Mutating a minibinder against a Rhodobacterales 2OG-Fe(II) oxygenase

A tryptophan in a target loop is the landmark of this site, offering its backbone to a binder strand between a helix and a run of aromatic and charged residues. The target is a 2OG-Fe(II) oxygenase superfamily protein from Rhodobacterales, possibly a single domain of it. All structures here are computed, and each effect reflects a model's assessment of the predicted interface, not a measurement.

Target sequence: MGKPALHAMDDPLARVNVMEYRRGEALNWHFDRSEFTTTILLQAPEAGGLFEYRRDLRSPEDPNHEGVARLLRGEDPELRRIRLEPGALNIFRGRDTAHRVTPVEGDRPRLVAVFSYFDRPGVRMTPDEQRGFYGRAA

Starting binder, 83 residues: DIVTYKIYLDVFKDDDGDLKLEITFKDDDDDEDSFTFKVEDNKTHVVKIDDGKITVEVSIFLVGDVVLVEIDLGDKTFFLLQN

Co-folded model of the target and the binder:
Amino acid sequence: MGKPALHAMDDPLARVNVMEYRRGEALNWHFDRSEFTTTILLQAPEAGGLFEYRRDLRSPEDPNHEGVARLLRGEDPELRRIRLEPGALNIFRGRDTAHRVTPVEGDRPRLVAVFSYFDRPGVRMTPDEQRGFYGRAA
Amino acid sequence: DIVTYKIYLDVFKDDDGDLKLEITFKDDDDDEDSFTFKVEDNKTHVVKIDDGKITVEVSIFLVGDVVLVEIDLGDKTFFLLQN
């Protein structure tokens, strides 16, 4: 299976978004729309900002709401936590893998490049569609 | 542009005994958009926040005795439990 190129400046269907997480900022538990997600960590925070994930928690055929609920209650034994290092290339099945970024600690921001892809020619994210849930879950 | 939202969930029984979910989206300027739905398993509601600029799908699932809420923003689907 071929993948789109990871050179965002050379590929009009792919974009590189650099996301900054400052003290107290996080990204809540979620799945991505795209089957695969690629990130490159550009700068690690002093503490926190860990990548937590649970592979194969759902599939197109099985949303697995009971499994999702168990994960959210902290009861999933297959949860993994990774402290990524600067330069780390992280590739995962974001559609089927639940994942989050824990709150950043300290004054050094977490910087990450995230590659976004579109499946059809002519489909682009507009500025009004580039939104995420940054910060703490209530 | 990136806008951060905090999301608050409140599940309660109204005066008639019906189970309701209130979801509140609060942005960085403390502006809020709130919506209340009857809790029904496997029901999806479409709402708009930020003066209609953002469409959000809120799906409600009953999982045992808890309420699982999925919030779909198009590129990501977030999920929360009622607390």

That tryptophan is W29. Binder F79 and T77, in strand 7, form backbone hydrogen bonds with target W29 and F31, respectively. Binder L81 rests on the target helix, while binder Y5, I7 and L73 meet target F133. Every mutation is in the binder, and each trial is compared with the running best, initially this design.

Trial 1 combines I2R, F61R and F78H, written I2→R, F61→R and F78→H, and ranks worse. The binder adopts a different pose. Its H78 keeps none of the phenylalanine's packing on target L27, N28, H30 and F133, and its R2 trades a faint contact with target Q130 for a place beside the like-charged R15. Binder R61 adds a hydrogen bond to target H65. The lost aromatic packing is a plausible cause, but no mutation is isolated.

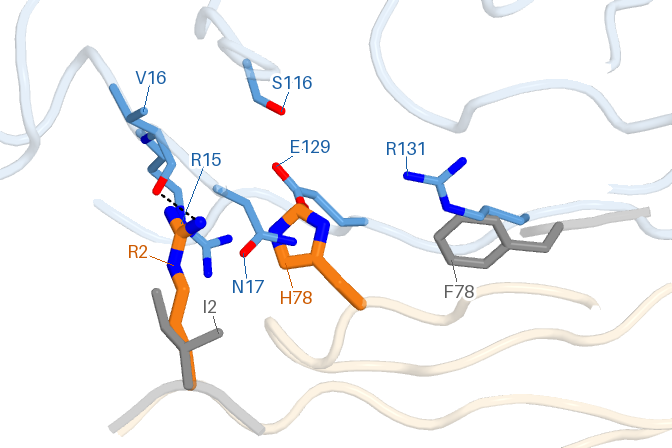
F78→H and I2→R near target R15, E129 and R131, with the old binder laid onto the new pose; old side chains are gray, new ones orange and target residues blue. Here and below, any dashes link polar atoms that lie close in one sampled model; a bond that most other predictions lack is treated as absent in the text.

In trial 2, L81→W decreases predicted affinity. The leucine lies against target A69, L72 and R73. Tryptophan keeps L72 and R73 and reaches R136, but leaves A69 as the pose shifts, and binder I7 gains target M125. The large ring may fit the helix surface less well.

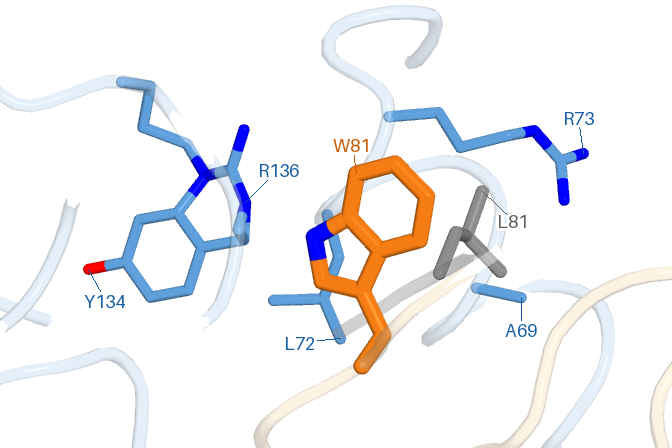
L81→W with target A69, L72, R73 and R136.

Trial 3, F78→L, ranks far worse. The model can no longer place the binder reliably, so there are no new contacts to interpret. Leucine is still hydrophobic, which suggests that bridging target L27, N28, H30 and F133 takes the broad, flat phenyl ring.

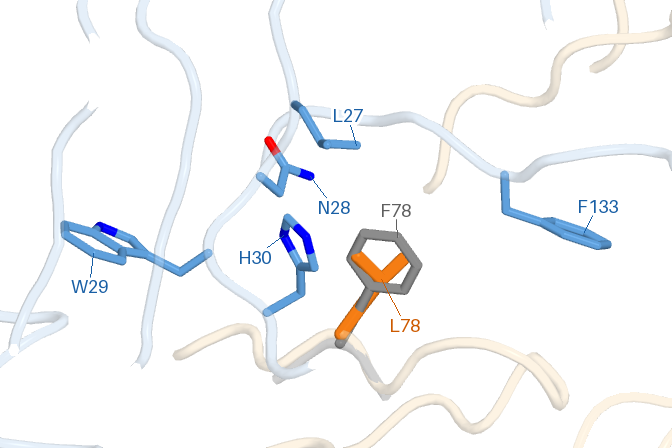
F78→L with target L27, N28, H30 and F133.

With L80→F in trial 4, the modelled interaction gets stronger. The leucine only grazes target L72, whereas phenylalanine settles against target N28, probably making better use of an underfilled spot. This becomes the running best.

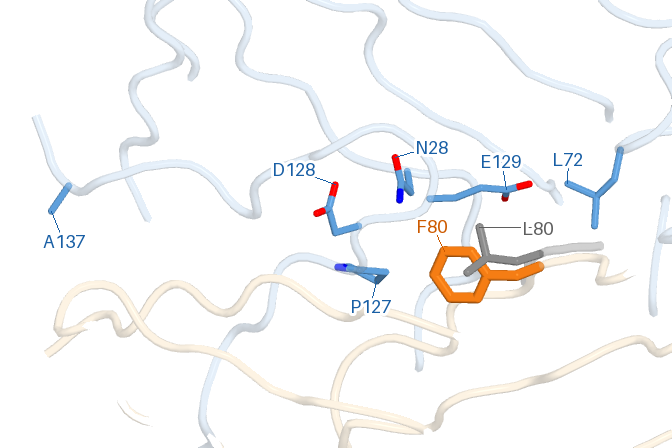
L80→F with target N28 and L72.

Trial 5 tries I2→R alone, and predicted affinity increases. In a shifted pose, the isoleucine's contact with target M19 gives way to a salt bridge with target E25 and packing against R22. The salt bridge appears to outweigh the nearby like charge. The mutation is kept, although it belonged to a losing combination in trial 1, where the pose was different.

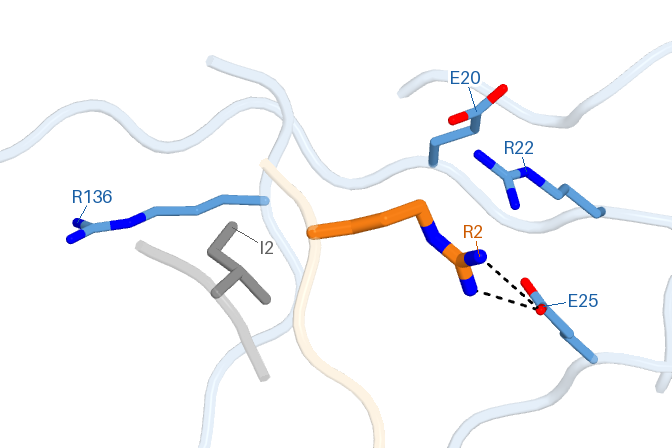
I2→R with target E20, R22 and E25, the old binder laid onto the new pose.

Trial 6 pairs V3→I with F79→L and is predicted to stabilize the complex. Binder I3 brushes target Y134, where valine had no lasting contact. Binder L79 retains the backbone bond to target W29 and the same packing on W29, H30, F31, V68 and L72. The pose shifts, but such similar contacts do not explain the gain. Both mutations are carried forward.

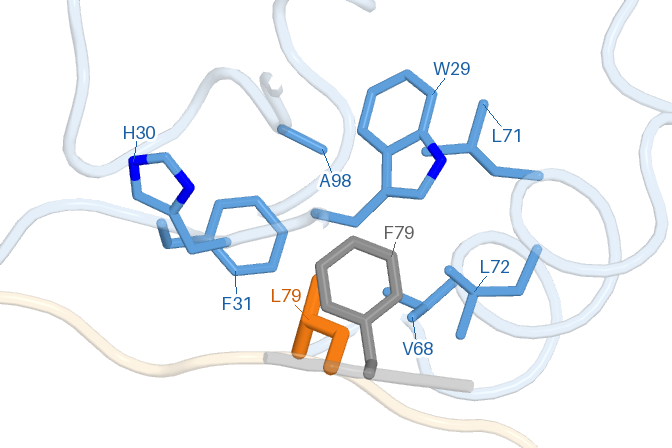
F79→L with target W29, H30, F31, V68 and L72.

In trial 7, Y5→P and K53→Y leave predicted affinity about the same. Neither old residue has a stable contact in the running best. Proline now lies against target F133 and Y134, and the new tyrosine skims target R124 and E129. Binder I49, D75 and K76 also gain contacts as the pose shifts, though K76 leaves target L27. The added contacts bring no net benefit, and neither mutation is kept.

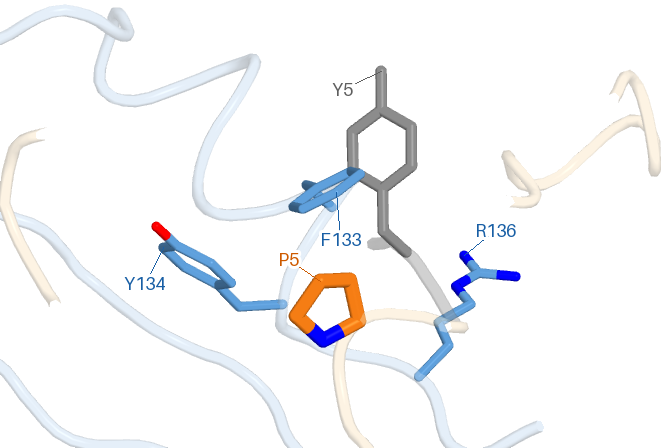
Y5→P with target F133 and Y134.

Trial 8 makes Y8→K, I54→E and L79→F, and the modelled interaction gets weaker. Binder positions 8 and 54 have no persistent target contact before or after, and F79 touches the same residues as the leucine. In the shifted pose, binder E70 gains a salt bridge with target R58 while binder K76 loses target L27. The result is compatible with a preference for leucine at 79, but the accompanying mutations leave that unproven.

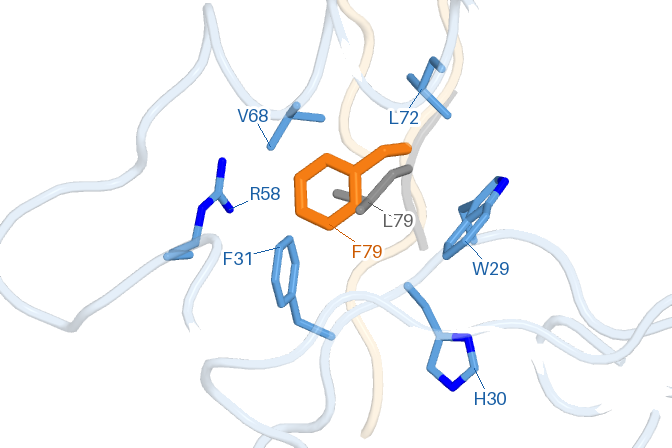
L79→F with target W29, F31, V68 and L72.

T4→L, K6→A and F25→H, together in trial 9, are predicted to destabilize the complex. Binder position 4 gives up target Y134 for a marginal contact with E25, and alanine loses the lysine's packing on target R136. Binder position 25 stays out of regular contact. A looser hold by strand 1 may explain the shifted pose and the decline.

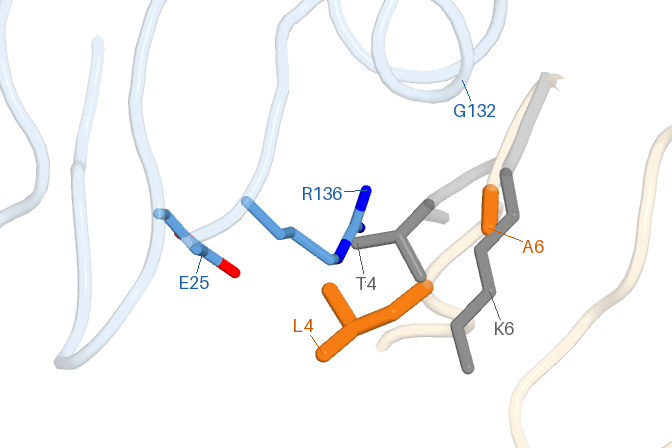
T4→L and K6→A with target E25, G132 and R136, the old binder laid onto the new pose.

Trial 10, L79→V, ranks about the same. Valine loses target H30 but keeps the W29 backbone bond and the packing on W29, F31, V68 and L72, while binder R2 gains target E20 in a shifted pose. A smaller hydrophobic residue seems sufficient, but leucine stays.

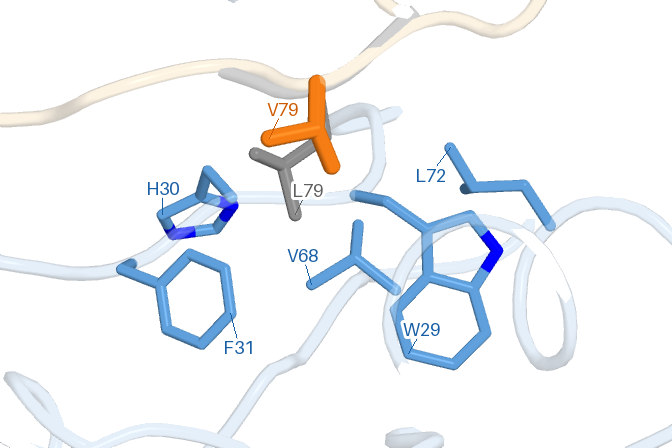
L79→V with target W29, H30, F31, V68 and L72.

In trial 11, D75→S with L79→I leaves the modelled interaction essentially unchanged. Isoleucine makes the same contacts as valine did. Serine preserves the backbone bond to target R33, which needs no particular side chain, and adds packing on target E129. The pose shifts and binder E70 again pairs with target R58. Neither mutation is adopted.

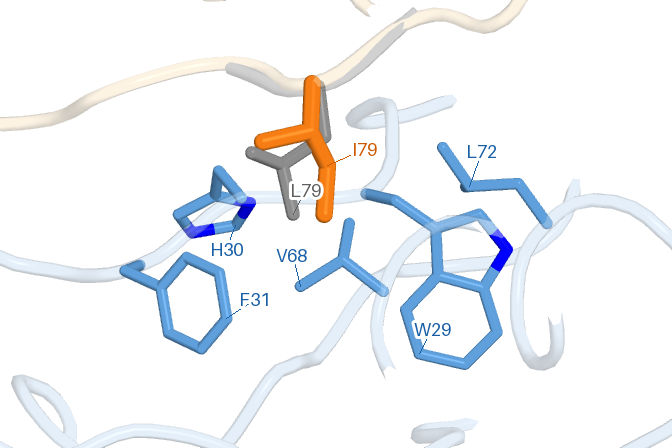
L79→I with target W29, F31, V68 and L72.

Predicted affinity decreases sharply in trial 12, which introduces K76→R and L79→R. No dependable pose emerges. Binder K76 had rested on target L27 and H30, and arginine conserves its charge. The likelier problem is putting a charge at 79 among target W29, F31, V68 and L72, though the pair cannot be separated.

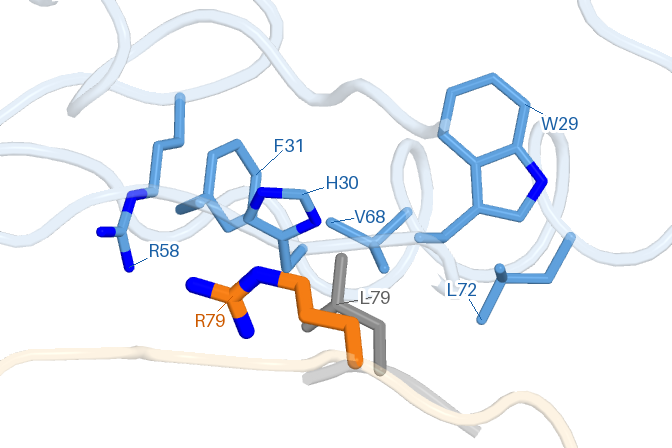
L79→R with target W29, F31, V68 and L72, the variant laid onto the earlier design's pose.

Trial 13, Y5→L, has little effect on predicted affinity. Neither side chain holds a consistent target contact in this pose, so there is presumably little to gain or lose. Tyrosine remains.

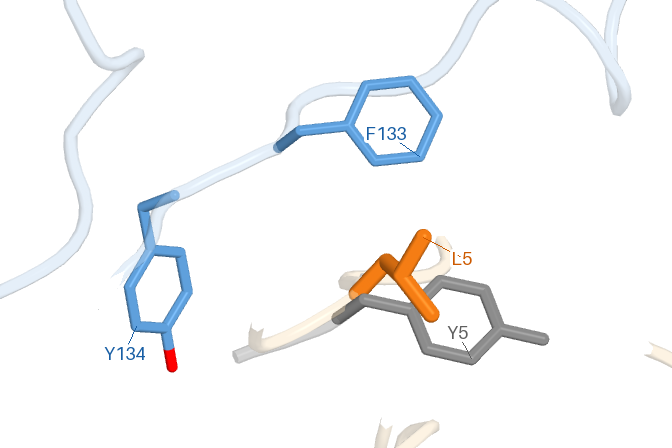
Y5→L with target F133 and Y134.

L81→F ranks worse in trial 14. Like tryptophan, phenylalanine keeps target L72 and R73 but loses A69, which binder V63 picks up as the pose shifts. The two results suggest that leucine's branched shape suits this helix better than an aromatic ring.

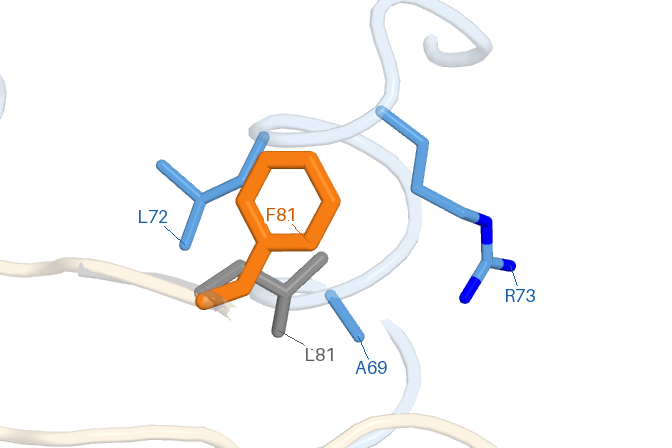
L81→F with target A69, L72 and R73.

Trial 15 brings together K6→D, D72→L and L73→E, and predicted affinity increases. Binder D6 replaces a positive charge beside target R136 with a salt bridge. Binder E73 keeps the leucine's contact with target F133 and adds packing and a salt bridge with R131, while binder position 72 has no stable contact either way. In the shifted pose, binder Y5 forms backbone bonds with target G132 and Y134, and binder I54 meets R131. Charge pairing and strand pairing could both contribute, and the whole set enters the running best.

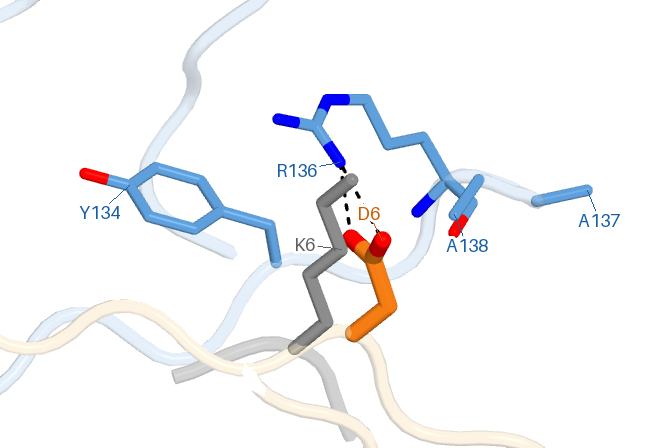
K6→D with target Y134, R136 and A137.

In trial 16, R2→E is predicted to destabilize the complex. The arginine had a salt bridge with target E25, a hydrogen bond to the backbone of E20 and packing on R22. Glutamate instead lies against target G132. Binder F80 gains target A137, but binder Y5 loses its bond to G132, and target R131 loses both binder I54 and the E73 salt bridge. A positive residue here therefore seems to help position other parts of the interface too.

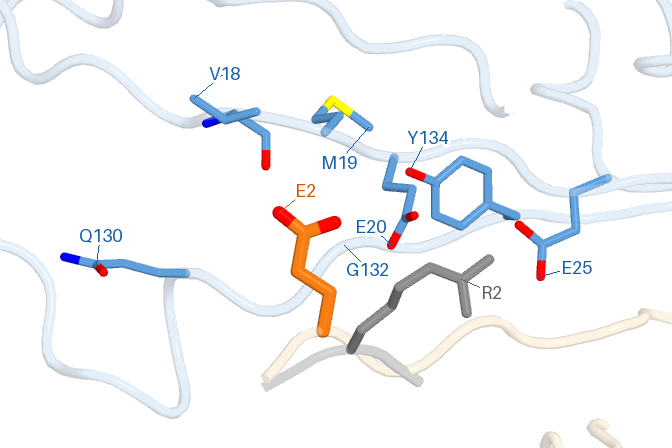
R2→E with target E20, E25 and G132.

Trial 17, K76→Y, ranks level with the running best. Tyrosine keeps target H30 and exchanges L27 for D32, apparently an even trade, so lysine stays.

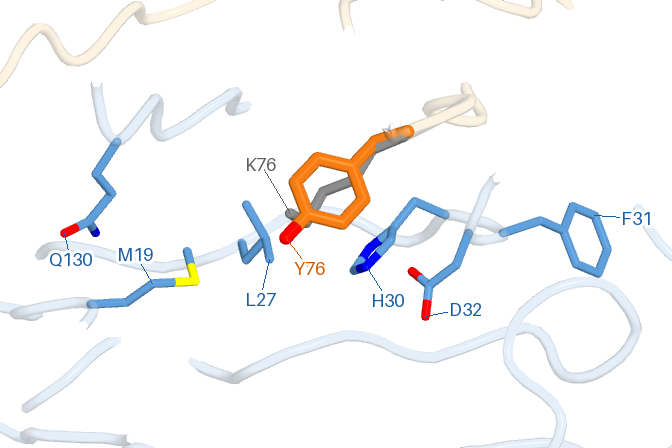
K76→Y with target L27, H30 and D32.

The best design overall comes from trial 15 and carries I2→R, V3→I, K6→D, D72→L, L73→E, F79→L and L80→F. It ranks far better than the start, with a confidently predicted interface.

Final binder: DRITYDIYLDVFKDDDGDLKLEITFKDDDDDEDSFTFKVEDNKTHVVKIDDGKITVEVSIFLVGDVVLVEILEGDKTFLFLQN

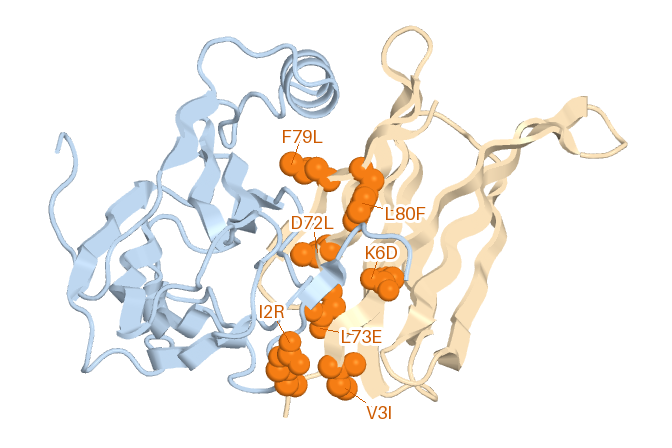
The final complex, with the target pale blue, the binder pale orange and side chains that differ from the start as orange spheres.

The predictions favor a binder that pairs backbones along two stretches of this target: positions 75, 77 and 79 with target R33, F31 and W29, and positions 3, 5 and 7 with target G132 and Y134. Strand 7 does best with phenylalanine at 78 between target L27, H30 and F133, an aliphatic residue at 79 against F31, V68 and L72, phenylalanine at 80 on N28, and leucine at 81 on the helix.

Around that core, the model prefers complementary charges: arginine at binder position 2 for target E25 and, on the evidence of one combined trial, acidic residues at 6 and 73 for target R136 and R131. The side chains at binder positions 5, 75 and 76 look more tolerant. The predictions argue against replacing binder F78, putting an aromatic ring at 81 or an acid at 2, and probably against burying a charge at 79.